# Fitting an antibody Fv to the peptide chaperone PqqD

A surface that mixes small hydrophobic side chains with exposed charges is awkward to bind: a partner must cover the former without stranding the latter away from water. That was the problem on the pyrroloquinoline quinone biosynthesis peptide chaperone PqqD from Hyphomicrobiales, at a site made of helices and loops. Every structure and binding outcome here came from computation, not experiment.

Target sequence: MTPLSASDILVRPTWARLKHCEIRGQWVLLVPEQVLYPCPTTVEVLERLAAPTRYGAVIDALADEYDAPVDVIEADLSPLVMGLVEQGYVRRVDA

Starting Fv: VH: QITLKESGPTLVKPTQTLTLTCTFSGFKLDTNYVEVSWIRQPPGKALEWLASILMRDYKLYNPSLKSRLTVTKDTSKNQVVLTMTNMDPVDTATYYCARSYYGGLGYWGQGTLVTVSS VL: DIQMTQSPSSLSTSVGDRVTITCRASQDIRNSLAWYQQKPGKAPKLLIYDASKLASGVASRFSGSGSGTDFTFTISSLQPEDVATYFCQQNLDLPYTFGQGTKLEIK

Computed backbone of the complex, before any changes:
């Protein structure tokens, strides 16, 4: 399993559909045969990966948005994003 | 063959707004991953990153210049546009657009010198 | 802002010599470092990305190494066409910043 790099290009596959359920007031990730309930941080990442995006750019955008150090954002996100990659809900693409 | 070309005015007066356009050939802004950056270089000085625009119109700005910068793209014209407000003589520089290549900027325009002078 | 400090600021050496340029980041930037070559009146050209990876079409005499805060760029055997200014750039944290450059000349 290759660790995440700031230069990795990541995307959420089109079959993993992120939706806001108005009735329940929460976000869902619709994948084949399952409905998943991502936490707010996971939702922000999944939204930014609707199109191929450089991982370092996701980190930088969130650090800017939350006025937080890049190291803090990366520490929070890397295990989360690696889990999504391992589950197939995010994939690495060629640049 | 991938090419980028900057266009816009070469002379602006202090306080005016600079608008520069980067036009791309050999690829489309709305296909595979493309990150486009604006970089400037004052004569004889280091390069300075200004802004980047990613797919889905995500934008990153140099924090020290963020209030003065706007980057946008027009995929139908295959163009990215930089706007920089309240120009000052210290902003005199060659302005480049560049496109990502893995962990670097692999494709650059020729650059356009913008002089800010009364 | 992460400062990138290059050493030396200029260098004069002979064709065939080994050239070494260093770049120091003021903070840990992991391997998020690129090296560029710029000839007078021209745009920069990407040589190395991710600290050590050679960009497409770049001669094998160019190499990069390092991680964290200390990075090295090497030309194994200087050629006449390598006369240029060389810049490092970090692209981990905003603003992405460049070194001040190293001007390389032939004796």
């Amino acid at each position: 399993m290759t660790p995440l790099s700031a230069s990795d290009i990541l995307v959420r596959p089109t079959w993993a559909r992120l939706k806001h359920c108005e009735i329940r007031g929460q976000w869902v990730l619709l994948v084949p045969e399952q409905v998943l309930y991502p936490c707010p941080t996971t939702v922000e990442v999944l939204e930014r990966l609707a199109a191929p995006t450089r991982y370092g750019a996701v980190i930088d955008a969130l650090a800017d948005e939350y006025d937080a150090p890049v190291d803090v954002i990366e520490a929070d996100l890397s295990p989360l994003v690696m889990g999504l990659v391992e589950q197939g809900y995010v994939r690495r693409v060629d640049a | 063959q991938i090419t980028l070309k900057e266009s816009g005015p070469t002379l602006v007066k202090p306080t005016q707004t600079l608008t520069l356009t980067c036009t791309f050939s050999g690829f489309k802004l709305d296909t595979n991953y493309v990150e486009v950056s604006w970089i400037r270089q004052p004569p004889g000085k280091a390069l300075e990153w200004l802004a980047s625009i990613l797919m889905r119109d995500y934008k990153l700005y140099n924090p020290s210049l963020k209030s003065r910068l706007t980057v946008t793209k027009d995929t139908s014209k295959n163009q990215v546009v930089l706007t920089m407000t309240n120009m000052d003589p210290v902003d005199t520089a060659t302005y480049y657009c560049a496109r990502s290549y893995y962990g670097g900027l692999g494709y650059w325009g020729q650059g356009t010198l913008v002089t800010v002078s009364s | 802002d992460i400062q990138m400090t290059q050493s030396p600021s200029s260098l004069s050496t002979s064709v065939g010599d080994r050239v070494t340029i260093t770049c120091r980041a003021s903070q840990d930037i992991r391997n998020s470092l690129a090296w560029y070559q710029q000839k007078p009146g021209k745009a920069p050209k990407l040589l190395i990305y991710d600290a050590s990876k050679l960009a497409s079409g770049v001669a094998s005499r160019f190499s990069g190494s390092g991680s964290g805060t200390d990075f090295t760029f090497t030309i194994s055997s200087l050629q006449p066409e390598d006369v240029a200014t060389y810049f490092c750039q970090q692209n981990l944290d905003l603003p992405y910043t460049f070194g001040q450059g190293t001007k390389l000349e032939i004796k």

Numbering is sequential along each chain rather than by an antibody scheme, and VH or VL marks the binder's residues. Each candidate was a mutation of the incumbent, the best design up to that point.

## 1. VH tyrosine 33 to arginine

The starting Fv could not be placed reliably on PqqD, so this CDR-H1 tyrosine had no assignable partners. With arginine, the predicted interaction lost strength against the incumbent. The placement stayed uncertain, leaving no contacts to explain why.

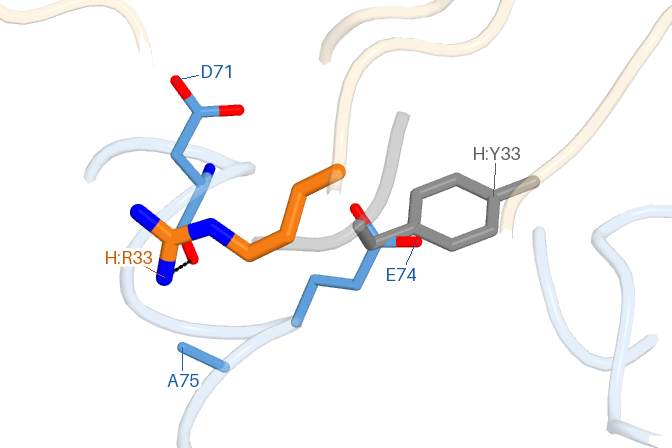
VH tyrosine 33 to arginine near target Asp71, Glu74 and Ala75, with the old side chain overlaid in gray, the new one orange and the target blue. These views use one predicted model apiece and draw its polar contacts as dashes; the text follows the consensus of the predictions, so the two can differ.

## 2. VL arginine 30 to glutamine

This mutation removed a positive charge from CDR-L1, whose partners were likewise unknown. The variant was predicted to bind worse. The charge may have mattered, but no dependable complex showed how.

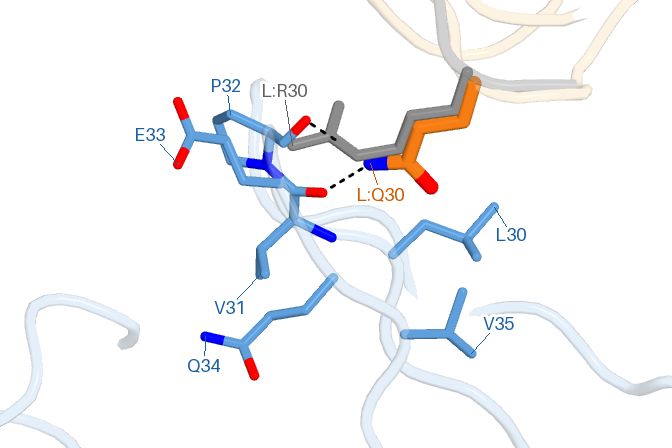
VL arginine 30 to glutamine, overlaid near target Leu30 through Val35.

## 3. VH tyrosine 33 to phenylalanine

Here VH Tyr33, still without defined contacts, kept its ring and shed its hydroxyl. The mutation was expected to make the Fv a less potent binder than the incumbent. Its position on the target remained unresolved, as did the cause.

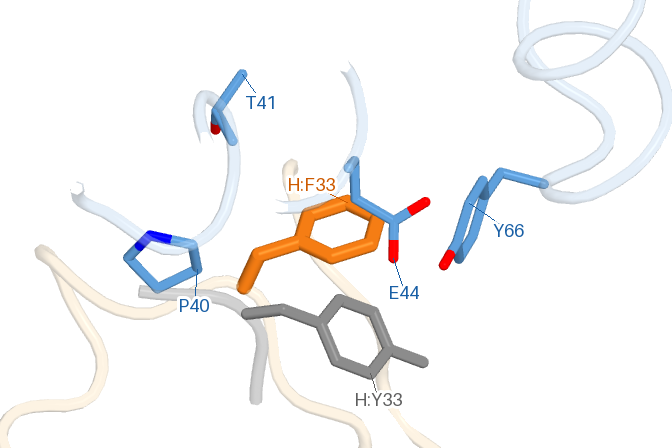
VH tyrosine 33 to phenylalanine, overlaid near target Pro40, Thr41, Glu44 and Tyr66.

## 4. VL serine 32 to phenylalanine

A small polar CDR-L1 residue with no established partner became a large aromatic one. Relative to the incumbent, computed affinity was lowered. The model was too uncertain to supply a reason.

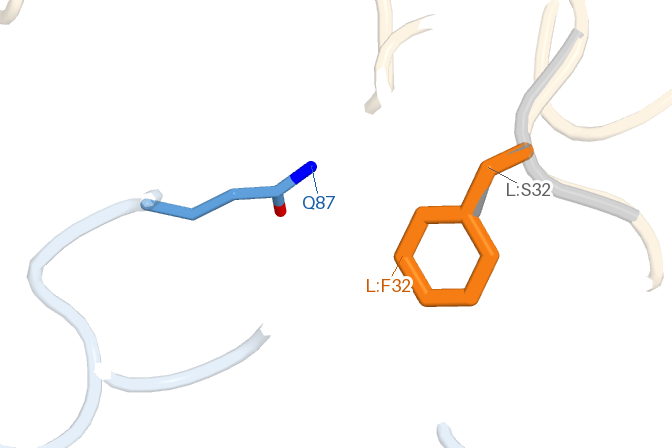
VL serine 32 to phenylalanine, overlaid near target Gln87.

## 5. VH valine 36 to isoleucine

This CDR-H1 valine, also without known contacts, grew by one methylene group. Judged against the incumbent, the mutation conferred greatly improved predicted binding, and it was carried forward.

The Fv now had a credible position on PqqD, yet VH Ile36 made no lasting contact with it. The effect was presumably indirect, perhaps better internal packing that steadied the binding loops.

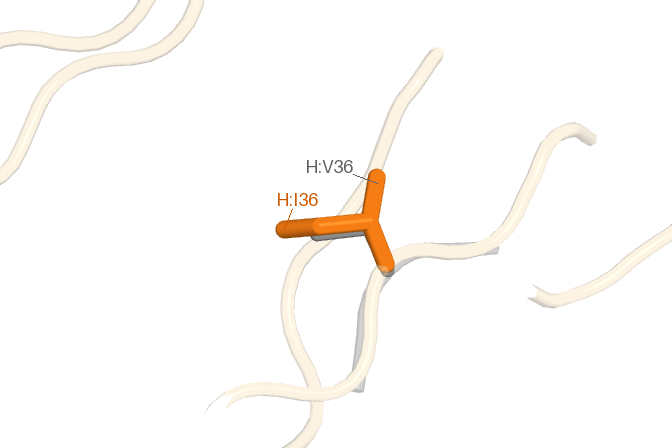
VH valine 36 to isoleucine, with no target residue near enough to draw.

## 6. VL arginine 30 to tyrosine

In the new incumbent, VL Arg30 formed salt bridges with Asp71 and Glu74 on a target helix. With tyrosine, the modelled interaction lost much of its strength. The complex became ill defined, probably because a neutral ring could not compensate the neighbouring carboxylates.

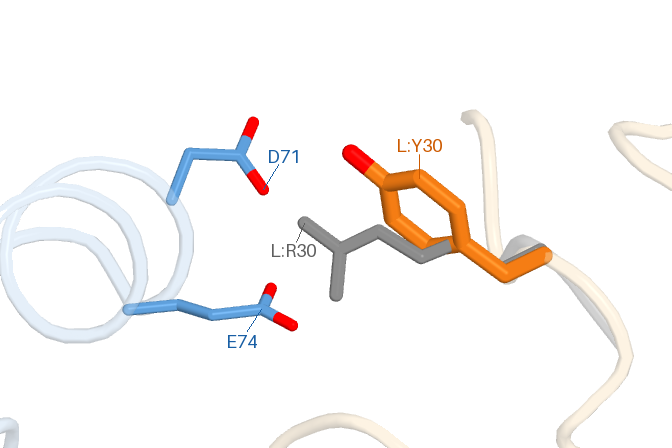
VL arginine 30 to tyrosine, overlaid beside target Asp71 and Glu74.

## 7. VH tyrosine 102 to histidine

This CDR-H3 tyrosine rested against Ala95, the target's last residue. The histidine variant was predicted to bind far worse.

Histidine only grazed Ala95, and VH Tyr33, Leu54 and Met55 lost their packing against target Ala95, Ala57 and Ala51, respectively. The smaller, more polar ring seemed to loosen the seating of the neighbouring loops too.

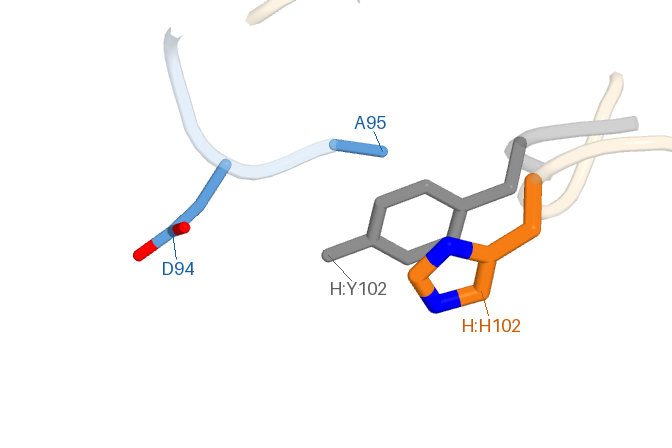
VH tyrosine 102 to histidine beside target Asp94 and Ala95.

## 8. VH methionine 55 to tryptophan

In CDR-H2, this methionine lay against Ala51 and Pro52 of a target loop. Tryptophan was expected to render the Fv a much less potent binder. No reliable arrangement emerged, possibly because a rigid indole could not follow the loop as a flexible chain had.

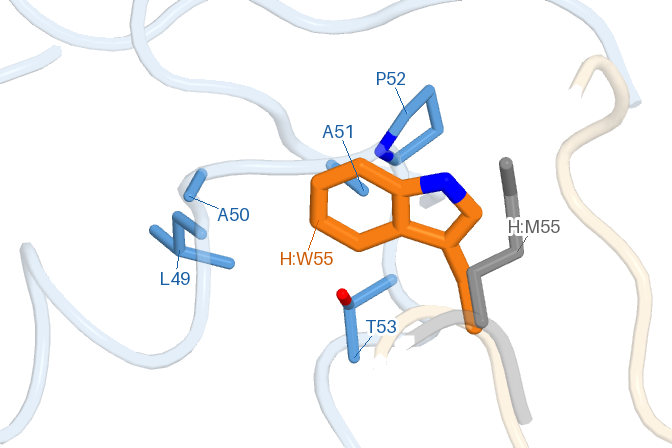
VH methionine 55 to tryptophan, overlaid beside target Leu49 through Thr53.

## 9. VH tyrosine 33 to phenylalanine

This mutation recurred with VH Ile36 present, where the tyrosine touched target Ile9, Pro52, Thr53, Arg54 and Ala95. Predicted affinity fell sharply relative to the incumbent.

The Fv no longer docked convincingly. Phenylalanine had now lost on both backgrounds, suggesting that the hydroxyl mattered, although no hydrogen bond to the target accounted for it.

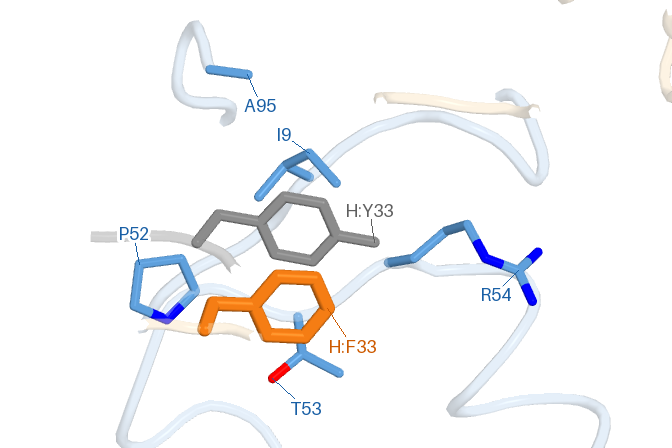
VH tyrosine 33 to phenylalanine among target Ile9, Pro52, Thr53, Arg54 and Ala95.

## 10. VH tyrosine 58 to phenylalanine

This CDR-H2 tyrosine hydrogen-bonded to the backbone of target Glu47 and leaned on Arg48. Removing its hydroxyl conferred improved computed binding, and the candidate became the incumbent.

VH Phe58 kept target Arg48 and added Thr53, Ala57, Val58 and Ala61. Freed of its polar tether, the ring apparently settled onto a largely hydrophobic patch. Elsewhere, VL Leu92 gained contact with target Val70, while VH Leu54 and Leu60 parted from target Ala57 and Asp60, respectively.

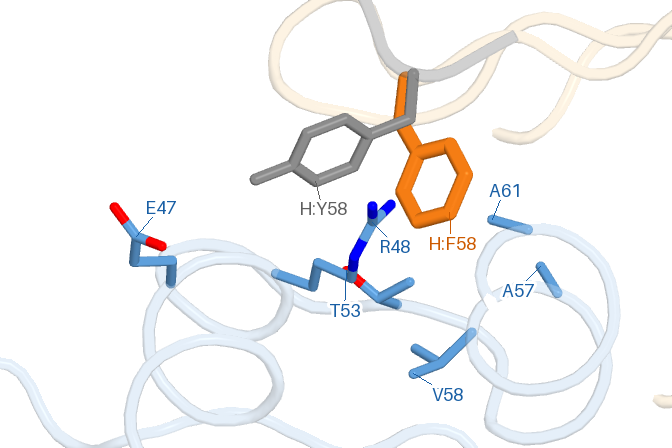
VH tyrosine 58 to phenylalanine among target Glu47, Arg48, Thr53, Ala57, Val58 and Ala61.

## 11. VL arginine 30 to lysine

The arginine bridging target Asp71 and Glu74 gave way to another cation. The predicted interaction kept about the strength of the incumbent, which stayed in place.

Lysine paired with Glu74 alone, and packing was lost between VH Phe58 and target Arg48 and between VL Leu92 and target Val70. Positive charge therefore seemed more important than the exact pairing.

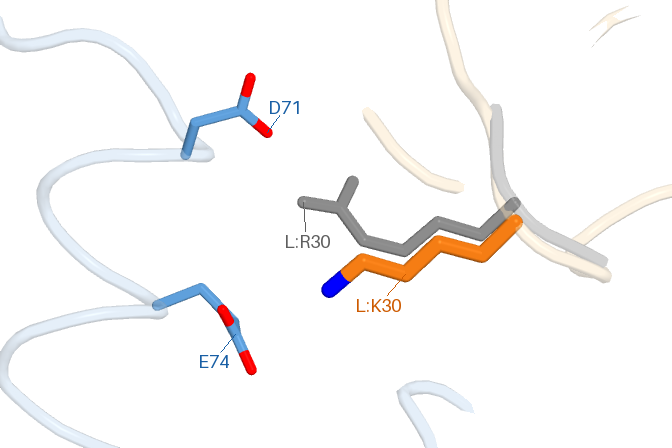
VL arginine 30 to lysine beside target Asp71 and Glu74.

## 12. VH phenylalanine 58 to tryptophan

The phenyl ring lay among target Arg48, Thr53, Ala57, Val58 and Ala61. The tryptophan variant bound far worse in the prediction.

The indole sat against target Glu47 and Arg48, much where tyrosine had been. VH Leu60 regained target Asp60, and VL Leu92 lost target Val70. Tryptophan was probably too large for the hydrophobic patch, and it did not recover tyrosine's hydrogen bond.

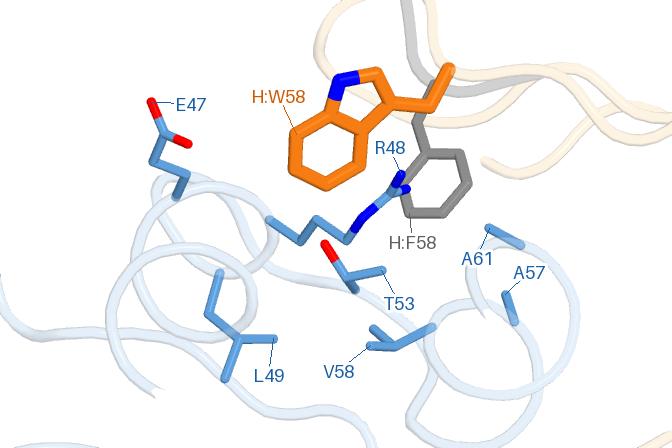
VH phenylalanine 58 to tryptophan near target Glu47, Arg48, Thr53, Ala57, Val58 and Ala61.

## 13. VL arginine 30 to asparagine

A short amide replaced the partner of target Asp71 and Glu74. This was expected to leave the Fv far less potent at binding. No trustworthy complex resulted, consistent with asparagine lacking both the charge and the reach for those salt bridges.

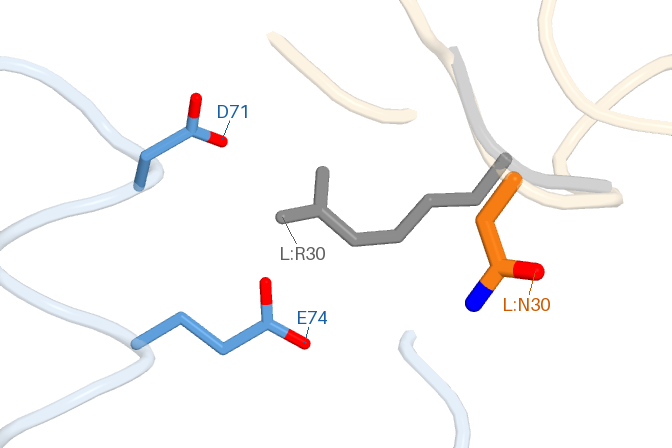
VL arginine 30 to asparagine, overlaid beside target Asp71 and Glu74.

## 14. VL aspartate 93 to leucine

This CDR-L3 aspartate touched target Val70 and sat near the like charge of target Asp60. With leucine, modelled affinity was greatly lowered.

The Fv's placement became uncertain. Any relief of repulsion was apparently outweighed, perhaps by the cost of a bulky hydrophobe beside a carboxylate.

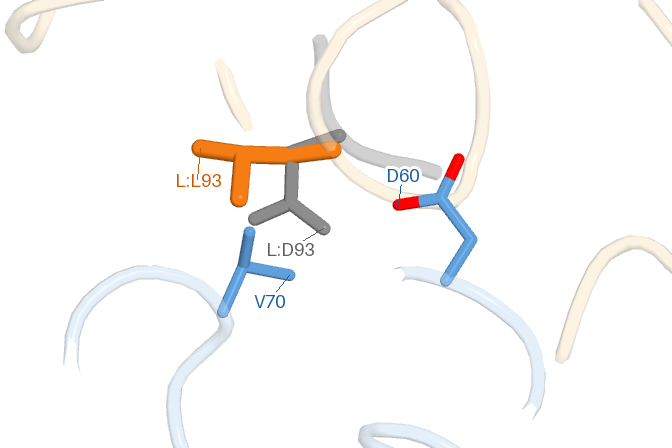
VL aspartate 93 to leucine beside target Asp60 and Val70.

## 15. VL arginine 30 to tyrosine

Tyrosine again replaced the arginine paired with target Asp71 and Glu74, now with VH Phe58 present. It conferred severely diminished predicted binding. The complex was again unresolved, suggesting that better packing elsewhere could not offset the missing charge.

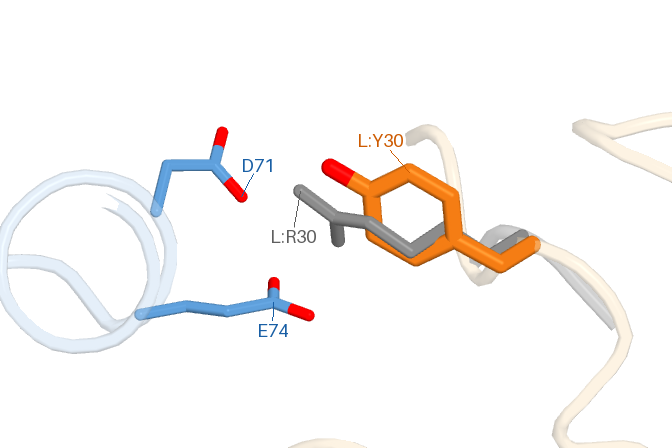
VL arginine 30 to tyrosine, superimposed near target Asp71 and Glu74.

## 16. VL aspartate 93 to glycine

This mutation removed the side chain next to target Asp60 and Val70 altogether. The predicted interaction gained strength over the incumbent, and glycine was kept.

VL Gly93 only brushed those residues. Unlike leucine, it probably relieved the repulsion without crowding the interface, though added backbone freedom may also have helped.

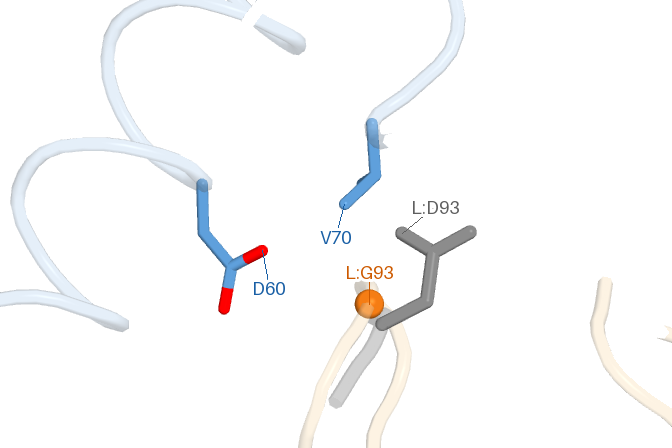
VL aspartate 93 to glycine beside target Asp60 and Val70.

## The final design and what PqqD wants from a binder

Candidate 16 was the best overall. It carried VH Ile36, VH Phe58 and VL Gly93, and its predicted binding ranked far above that of the start.

Final Fv: VH: QITLKESGPTLVKPTQTLTLTCTFSGFKLDTNYVEISWIRQPPGKALEWLASILMRDFKLYNPSLKSRLTVTKDTSKNQVVLTMTNMDPVDTATYYCARSYYGGLGYWGQGTLVTVSS VL: DIQMTQSPSSLSTSVGDRVTITCRASQDIRNSLAWYQQKPGKAPKLLIYDASKLASGVASRFSGSGSGTDFTFTISSLQPEDVATYFCQQNLGLPYTFGQGTKLEIK

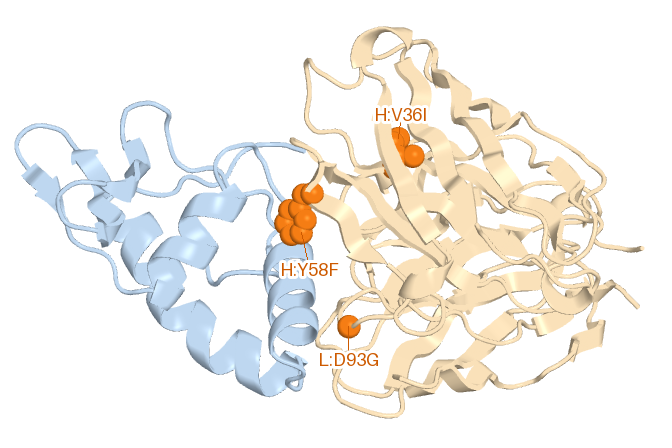
The final complex, with PqqD pale blue, the Fv pale orange and side chains that differ from the start as orange spheres.

The predictions favored closely fitted aromatic rings: phenylalanine at VH 58 on the patch around target Ala57, Val58 and Ala61, tyrosine at VH 33 against target Ile9, Pro52 and Thr53, and tyrosine at VH 102 on target Ala95. They also favored a long cation, arginine or lysine, at VL 30 facing target Asp71 and Glu74, glycine at VL 93, and isoleucine away from the contact surface at VH 36.

Other modelled contacts went untested. VH Glu35 and Lys66 formed salt bridges with target Arg54 and Asp64, respectively. VL Tyr96 hydrogen-bonded to target Arg54 and Asp60, and VL Asp50 to target Ser7, while VH Arg56, VH Leu60, VL Leu92 and VL Leu94 added packing.

The predictions argued against a neutral residue at VL 30, an acid or a bulky hydrophobe at VL 93, tryptophan at VH 55 or 58, and even seemingly mild replacements of the tyrosines at VH 33 and 102.